# Nanobody design against an asterid ELMO domain-containing protein

Target, an ELMO domain-containing protein from asterids (possibly one domain of it): MGWQGSDPSTDFRGGGYVSLENLIFFAKFYLDAFQSLLHKRDGSRAEWEYPFAVAGINLSFMLVQMLDLQSGKPTTMAGIRFLEFLSEDEMAFDNLYCVAFRLMDAQWLAKRASYMEFNDVLKSTRTQLERELALEDVFSVRDLPAYNLLKR

Starting nanobody, numbered sequentially along the chain: QVQLQESGGGLVQAGGSLRLSCAAAGRTSSILLMGWFRQAPGKEREFVGTMDLIDGRIYYADSVKGRFIISRDNAKNTVYLQMNSLKPEDTAVYYCAAIVAGGLGDESNLYWGQGTQVTVSS

Structure prediction before any mutation:
């Protein structure tokens, strides 16, 4: 894996290193869920509904923005709660990424989405994750209701 | 942030060929995928084909596979749709689309061109 020499804050290949590590973790720790998403095994689906890598890269960018990680000091509830999770689990971001990917796919199916709805599904996924991160009885990524999507 | 402009549409007889172009401008380094969709009168917009700019893989709808070819010119930030063996049922407005990285908040992840008309006479 190599770098392109581009600005990593705006360039896919700079941010692609982070996204690649997320995907490697997903494949290593949740292989069945990873393969189901990669091959679109649920129902009558085509790989072109949304390309796996395009979704994976955009989920990484969405999480970084949602958690306010680039600022270094999050002011949102989601970011503050996530730092609490991270203090007790060094894999908190990796696990949250896997949850977010499964949640995006579930929302894609529920909405019967096409490329026309790509942005709407991504925003809906973010909104749902923000709501779950604000729940009082959630103390880790494994406590998120959407974490159950990884158990399929 | 990204602007897309289609060109190359027109009137052609069945069995003929056309080449459509989609030029991208703006933050083109953020584009992850470019693709072609079409909409015939009274029908929903349908998938034609896409090129994944991450790994170069190209996907086609079954109805056009083997007749349509997607290619690109990175120096011009342009994606092409070569349409061969055209049929009257290929008549539609053809739209270029792009999916970009990191377009949350006020920005969209999905951009569309204005469309170019293709008419295939029998």
């Amino acid at each position: 894996m190599g770098w392109q020499g581009s600005d990593p804050s705006t360039d896919f290949r700079g941010g692609g290193y982070v996204s690649l590590e997320n995907l490697i973790f997903f494949a290593k720790f949740y292989l069945d869920a990873f393969q189901s998403l990669l091959h679109k095994r649920d129902g009558s689906r085509a790989e072109w509904e949304y390309p796996f890598a395009v979704a994976g890269i955009n989920l990484s960018f969405m999480l970084v923005q949602m958690l306010d990680l680039q600022s270094g000091k999050p002011t949102t509830m989601a970011g503050i709660r996530f730092l609490e999770f991270l203090s007790e689990d060094e894999m908190a971001f990796d696990n949250l990424y896997c949850v977010a990917f499964r949640l995006m796919d579930a929302q894609w199916l529920a909405k019967r989405a096409s490329y026309m709805e790509f942005n709407d599904v991504l925003k809906s996924t973010r909104t749902q994750l923000e709501r779950e991160l604000a729940l009082e009885d959630v103390f880790s990524v494994r406590d998120l209701p959407a974490y159950n999507l990884l158990k399929r | 942030q990204v602007q897309l402009q289609e060109s190359g549409g027109g009137l052609v007889q069945a069995g003929g060929s056309l080449r459509l172009s989609c030029a991208a401008a703006g933050r083109t380094s953020s584009i992850l995928l470019m693709g072609w969709f079409r909409q015939a009168p009274g029908k929903e917009r349908e998938f034609v084909g896409t090129m994944d700019l991450i790994d170069g893989r190209i996907y086609y709808a079954d109805s056009v596979k083997g007749r349509f070819i997607i290619s690109r010119d990175n120096a011009k930030n342009t994606v092409y749709l070569q349409m061969n063996s055209l049929k009257p049922e290929d008549t539609a407005v053809y739209y270029c689309a792009a999916i970009v990285a990191g377009g949350l908040g006020d920005e969209s992840n999905l951009y569309w061109g204005q469309g170019t008309q293709v008419t295939v006479s029998s």

The structures and binding effects below were computed rather than measured, each verdict reflecting how a predicted interface was rated.

Mutant 1. The swaps were L32F in CDR1, I54E in CDR2 and S108L in CDR3. The baseline, initially the starting nanobody, could not be placed reliably on the target, so the old residues had no known partners. The mutant underperformed in silico. Its placement was also uncertain, leaving no contacts to explain why.

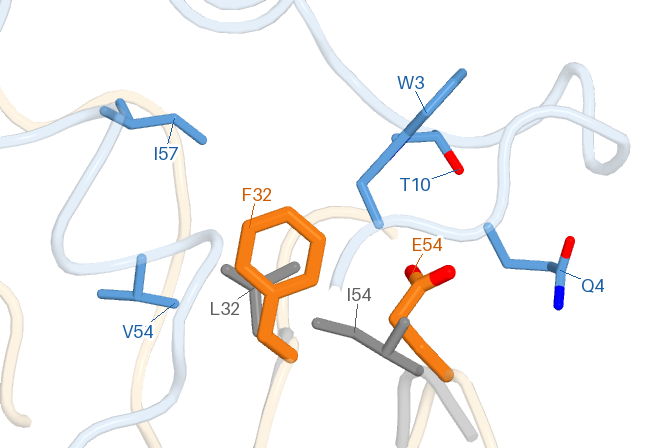
L32F and I54E near target Trp3, Val54 and Ile57, with the old binder overlaid on the new pose (old side chains gray, new orange, target blue). The close-ups each come from a single predicted structure, whose polar contacts are dashed; the text counts only contacts that most of the models share.

Mutant 2. L33M in CDR1 came with G102N and L110R in CDR3, all at positions without established contacts. Computed binding went down. No dependable pose emerged to suggest a cause.

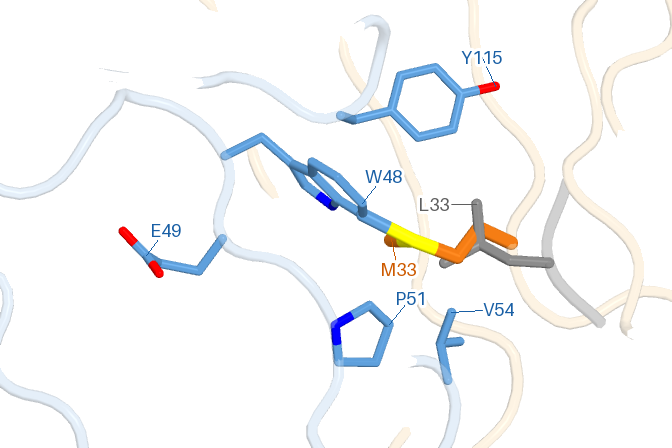
L33M beside target Trp48, Pro51, Val54 and Tyr115.

Mutant 3. A101H, E107T and N109H put two histidines into CDR3 and removed a negative charge, again where the old partners were unknown. This was a poorer predicted binder, with a position on the target too doubtful to interpret.

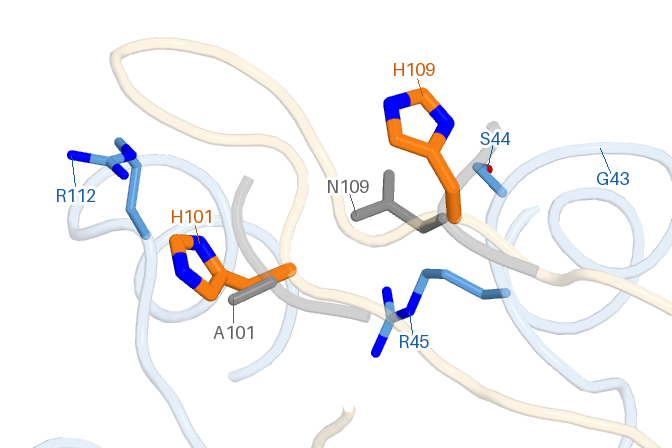
N109H and A101H near target Ser44, Arg45 and Arg112, with the old binder superimposed.

Mutant 4. L32Y, I54V and G102Q changed one residue in each CDR, none with a defined contact. The combination was computed to be unfavorable. Its binding mode was unresolved, and the starting nanobody remained the baseline.

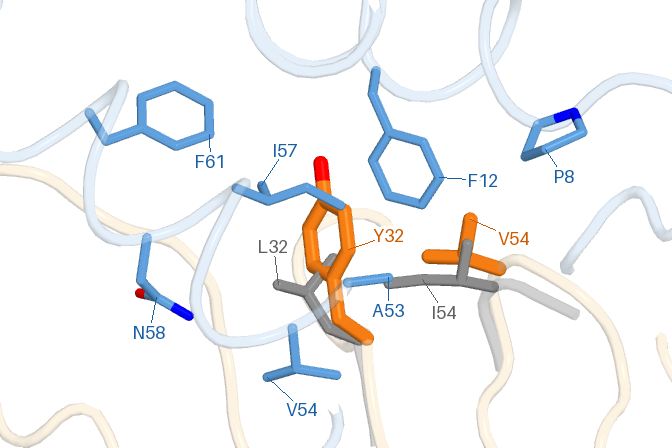
L32Y and I54V with target Phe12, Val54, Ile57 and Phe61.

Mutant 5. I31V shortened a CDR1 side chain, while Y59Q in CDR2 and V100T in CDR3 introduced more polar ones. What the old residues touched was unknown. The mutant outperformed the baseline in silico by a wide margin and replaced it. In a now credible pose, binder Gln59 hydrogen-bonded to the backbone of target Glu49, the Thr100 backbone bonded to target Asn58, and Val31 grazed target Trp3. The flexible glutamine amide may have anchored CDR2, although no swap was tested alone.

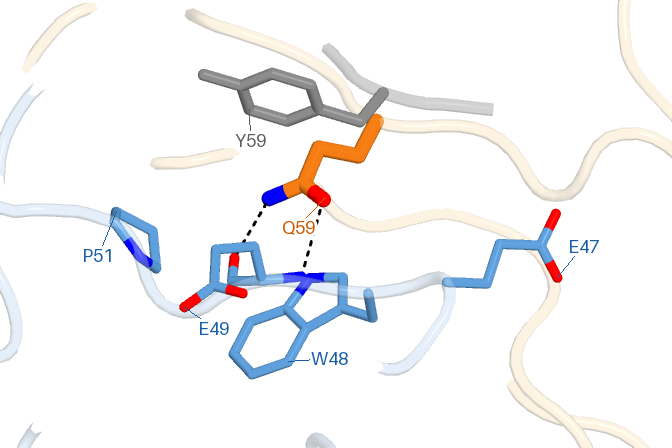
Y59Q beside target Glu47, Trp48, Glu49 and Pro51.

Mutant 6. S29Q, L32Y and I54F enlarged three side chains. Binder Ser29 had brushed target Arg13, while Leu32 and Ile54 had rested against target Val54 and Ile57, with Ile54 also reaching target Ala53. The modelled interface deteriorated sharply, and the pose became unreliable. Aromatic rings may have been too bulky for this aliphatic patch of helix.

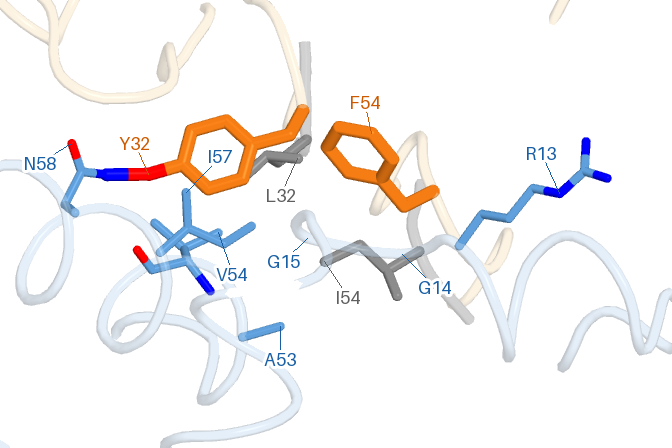
I54F and L32Y near target Ala53, Val54 and Ile57.

Mutant 7. Q59Y was paired with L104M in CDR3. Binder Gln59 had bonded to the target Glu49 backbone, and Leu104 had met target Gln65 through packing and a backbone hydrogen bond. Computed binding went down steeply. Tyr59 found no stable partner, and Met104 lay against target Gln70. Binder Thr50 lost target Trp48, and binder Phe47 replaced Trp112 against target Tyr115. Losing hydrogen bonds in two binder loops plausibly loosened the fit.

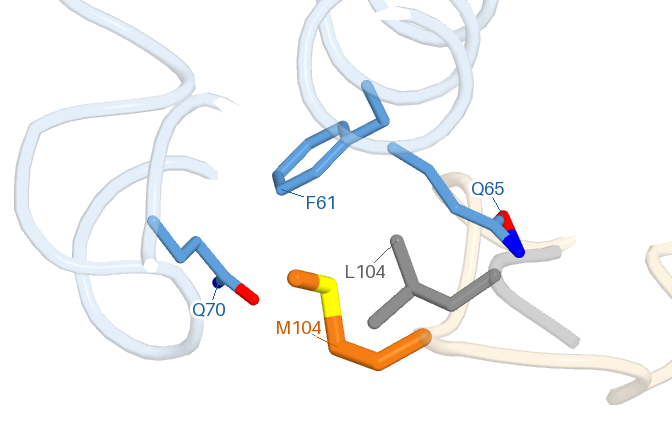
L104M with target Phe61, Gln65 and Gln70.

Mutant 8. D52M replaced a CDR2 aspartate lying against target Pro51, and L110Y replaced a CDR3 leucine covering target Tyr115 and Met116. The result was a far poorer predicted binder with no trustworthy pose. Either larger side chain could have crowded its site.

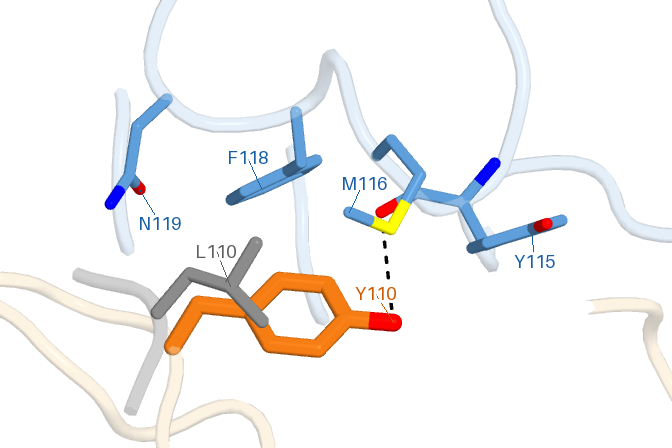
L110Y near target Tyr115, Met116 and Phe118.

Mutant 9. S29H, D52E and I54L altered residues that had, respectively, grazed target Arg13, touched Pro51, and covered Ala53, Val54 and Ile57. The modelled interface improved, making this the baseline. Binder His29 settled against target Met1 and Glu52 kept target Pro51, but Leu54 had no persistent contact, and binder Asn77 lost its bond to the target Met1 backbone. The histidine ring may have added useful packing, though the contacts explained the gain only partly.

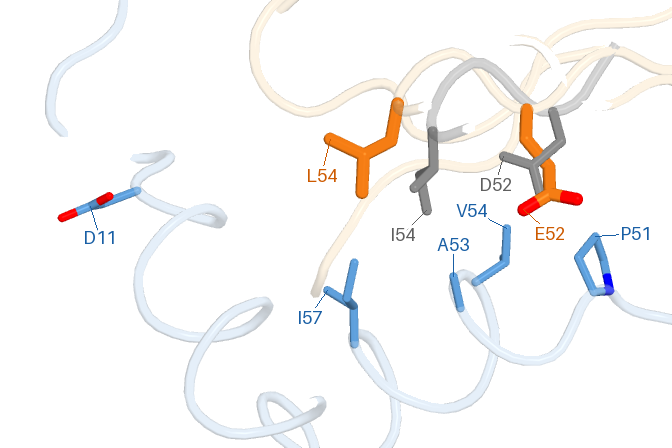
I54L and D52E beside target Pro51, Ala53, Val54 and Ile57.

Mutant 10. The swaps were L53I, A101F and G103L. Binder Leu53 had leaned on target Trp3, Ala101 had sat against target Phe12 and Phe61, and Gly103 had skimmed target Gln65. The mutant underperformed in silico. Ile53 retained its partner, Phe101 traded target Phe12 for Ile57, and both Leu103 and the Leu104 backbone engaged target Gln65. These contacts offered no clear reason for the decline.

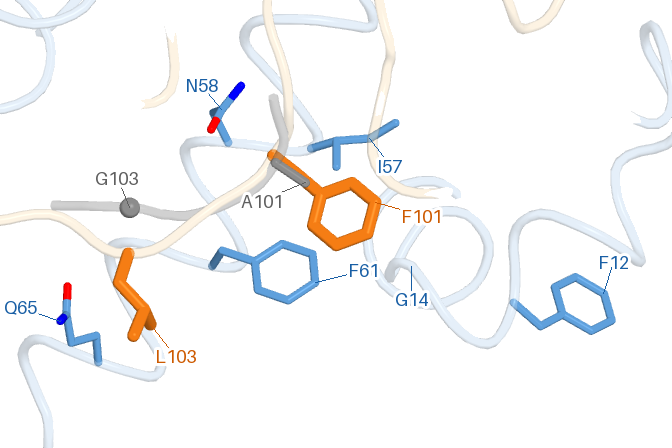
A101F and G103L with target Phe12, Ile57, Phe61 and Gln65.

Mutant 11. I99T, G102Y and L110F all fell in CDR3. Ile99 had nestled among target Val54, Tyr115 and Phe118, the Gly102 backbone had bonded to target Asn58, and Leu110 had covered target Tyr115 and Met116. The set was computed to be strongly unfavorable. In a shifted pose, Thr99 kept only target Val54, Tyr102 just reached target Asp11, and Phe110 met target Trp48 and Tyr115. Binder Met34 and Leu53 left target Trp3. Reduced hydrophobic bulk at 99 and the lost backbone bond probably contributed.

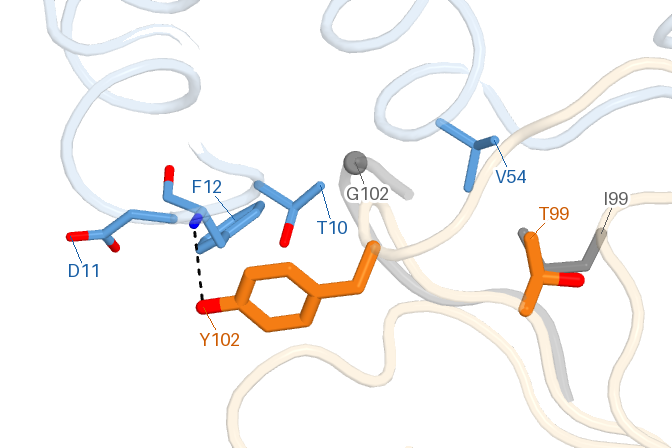
G102Y and I99T near target Asp11, Phe12 and Val54, with the old binder superimposed.

Mutant 12. R27V and T28R moved an arginine one place along CDR1. Arg27 had lacked a regular partner, and Thr28 had lightly touched target Trp3. Computed binding was essentially unchanged, so the baseline stayed. Neither new residue held the target, and binder Met34, Leu53 and Asn74 lost contact with target Trp3, suggesting that those interactions were dispensable here.

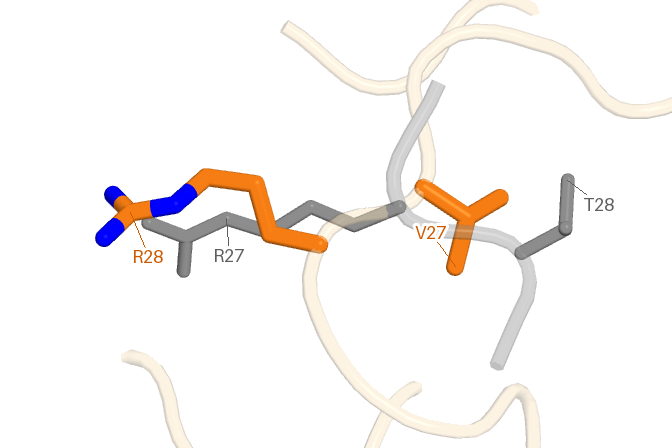
T28R and R27V with the old binder superimposed and no target residue near enough to draw.

Mutant 13. H29D replaced the histidine resting on target Met1, and Q59Y replaced the glutamine bonded to the target Glu49 backbone. The modelled interface deteriorated greatly. Binder Asp29 formed a salt bridge with target Arg13, but Tyr59 again had no lasting contact. Together with mutants 5 and 7, this pointed to the importance of the glutamine's hydrogen bond, without isolating it.

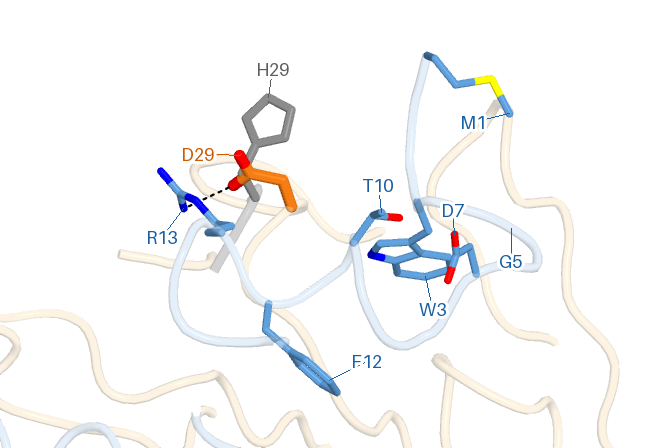
H29D among target Met1, Trp3 and Arg13.

Mutant 14. L33N made a CDR1 position polar, and E52D restored the shorter acid in CDR2. Leu33 had contacted target Trp48, Pro51, Val54 and Tyr115, and Glu52 had touched target Pro51. Computed binding went up, and the mutant became the baseline. Asn33 hydrogen-bonded to target Tyr115 through both backbone and side chain, while Asp52 kept target Pro51. Binder Phe37 and Leu54 gained target Met116 and Ala53, respectively, although binder Ala98 and Trp112 lost target Tyr115. Tyrosine offers a hydroxyl as well as a ring, so a small amide may have suited it better than leucine.

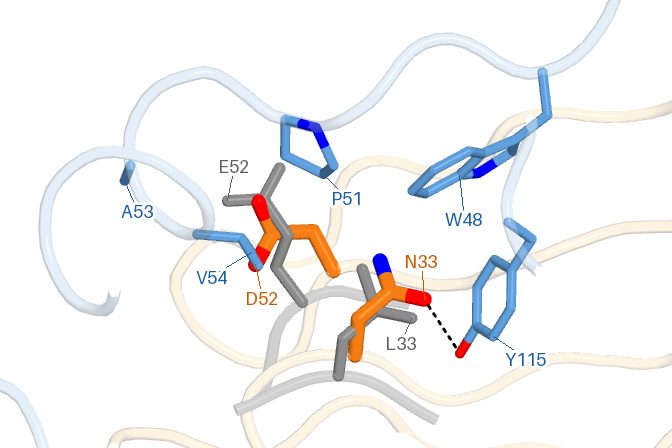
L33N and E52D beside target Trp48, Pro51 and Tyr115.

Mutant 15. I99V, L104S and N109L changed CDR3. Ile99 had packed against target Tyr115 and Phe118, with a backbone bond to the former. Leu104 had touched target Met62 and Leu122, and Asn109 had hydrogen-bonded to target Asn58. The mutant underperformed heavily in silico and could not be placed with confidence. Trimming two hydrophobic side chains while removing an amide likely stripped the loop of support.

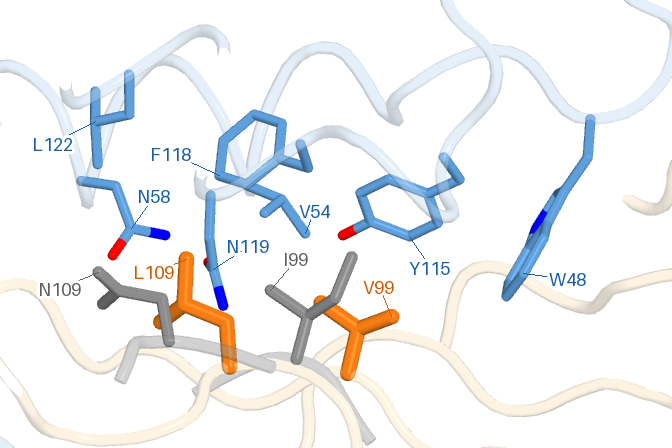
I99V and N109L near target Asn58, Tyr115 and Phe118.

Mutant 16. L32S, D52E and A97N replaced residues resting, respectively, on the target's Val54 and Ile57 pair, Pro51 and Tyr115. A much poorer predicted binder resulted, without a reliable pose. Since Glu52 had been tolerated in mutant 9, lost hydrophobic packing at 32 or crowding at 97 seemed likelier causes.

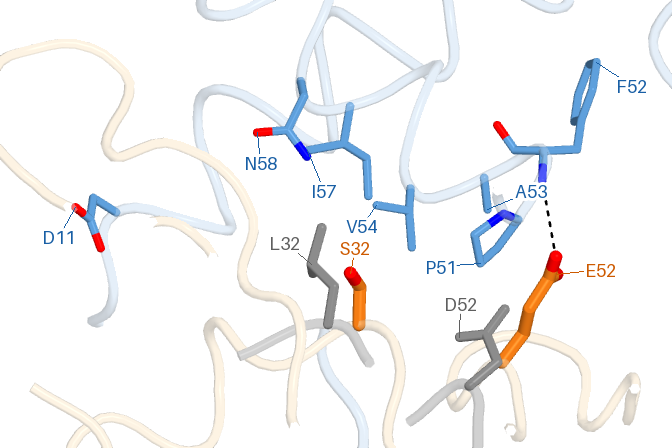
D52E and L32S with target Pro51, Val54 and Ile57.

Mutant 17. G105L, S108M and L110V lay in CDR3. The Gly105 backbone had bonded to target Gln65, Ser108 had brushed target Asn119, and Leu110 had covered target Tyr115 and Met116. The swaps were computed to be roughly neutral and were not kept. Leu105 and Met108 preserved the old contacts, while Val110 exchanged target Met116 for Phe118. The tolerance probably reflected a backbone bond needing no particular side chain, a peripheral position and a conservative aliphatic swap.

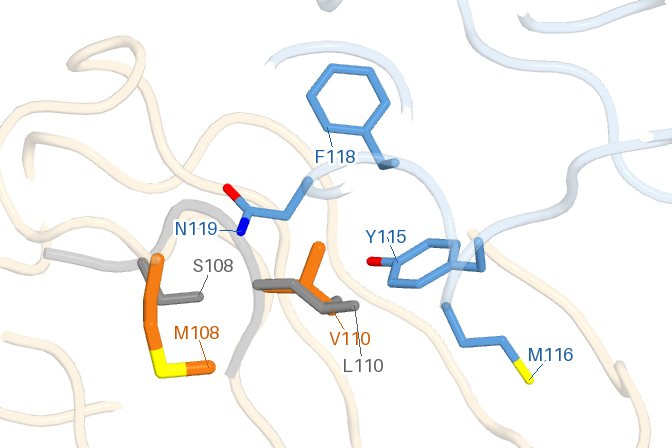
L110V and S108M near target Tyr115, Met116, Phe118 and Asn119.

The best design overall was mutant 14, a far better predicted binder than the start, carrying S29H, I31V, L33N, I54L, Y59Q and V100T: QVQLQESGGGLVQAGGSLRLSCAAAGRTHSVLNMGWFRQAPGKEREFVGTMDLLDGRIQYADSVKGRFIISRDNAKNTVYLQMNSLKPEDTAVYYCAAITAGGLGDESNLYWGQGTQVTVSS

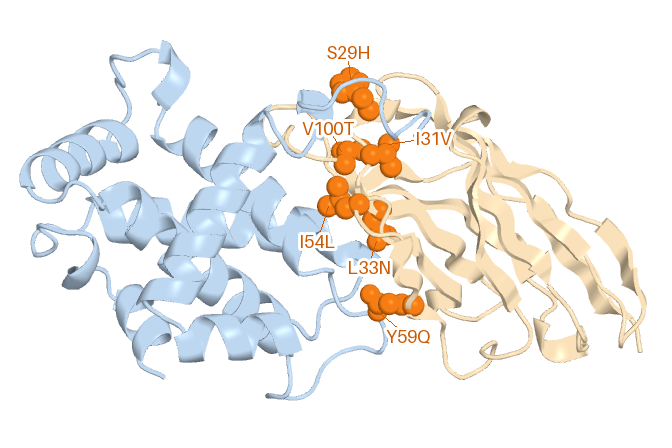
The final complex, with the target pale blue, the binder pale orange and side chains differing from the start as orange spheres.

The predictions favored compact hydrophobic side chains against the target's helices: binder Leu32 on target Val54 and Ile57, Ala97, Ile99 and Leu110 around target Tyr115, Ala101 on target Phe61, and Leu104 on target Met62 and Leu122. They also favored well-placed amides, with binder Gln59 bonding to the target Glu49 backbone, Asn33 to target Tyr115 and Asn109 to target Asn58. CDR3 backbone bonds to target Asn58 and Gln65 reinforced this arrangement.

Binder positions 27, 28, 105 and 108 appeared tolerant. The predictions argued against tyrosine at 59, aromatic rings at 32, 54, 101, 102 or 110, and smaller side chains at 32, 99 or 104. Because the swaps always came in groups, each of these preferences remained an inference.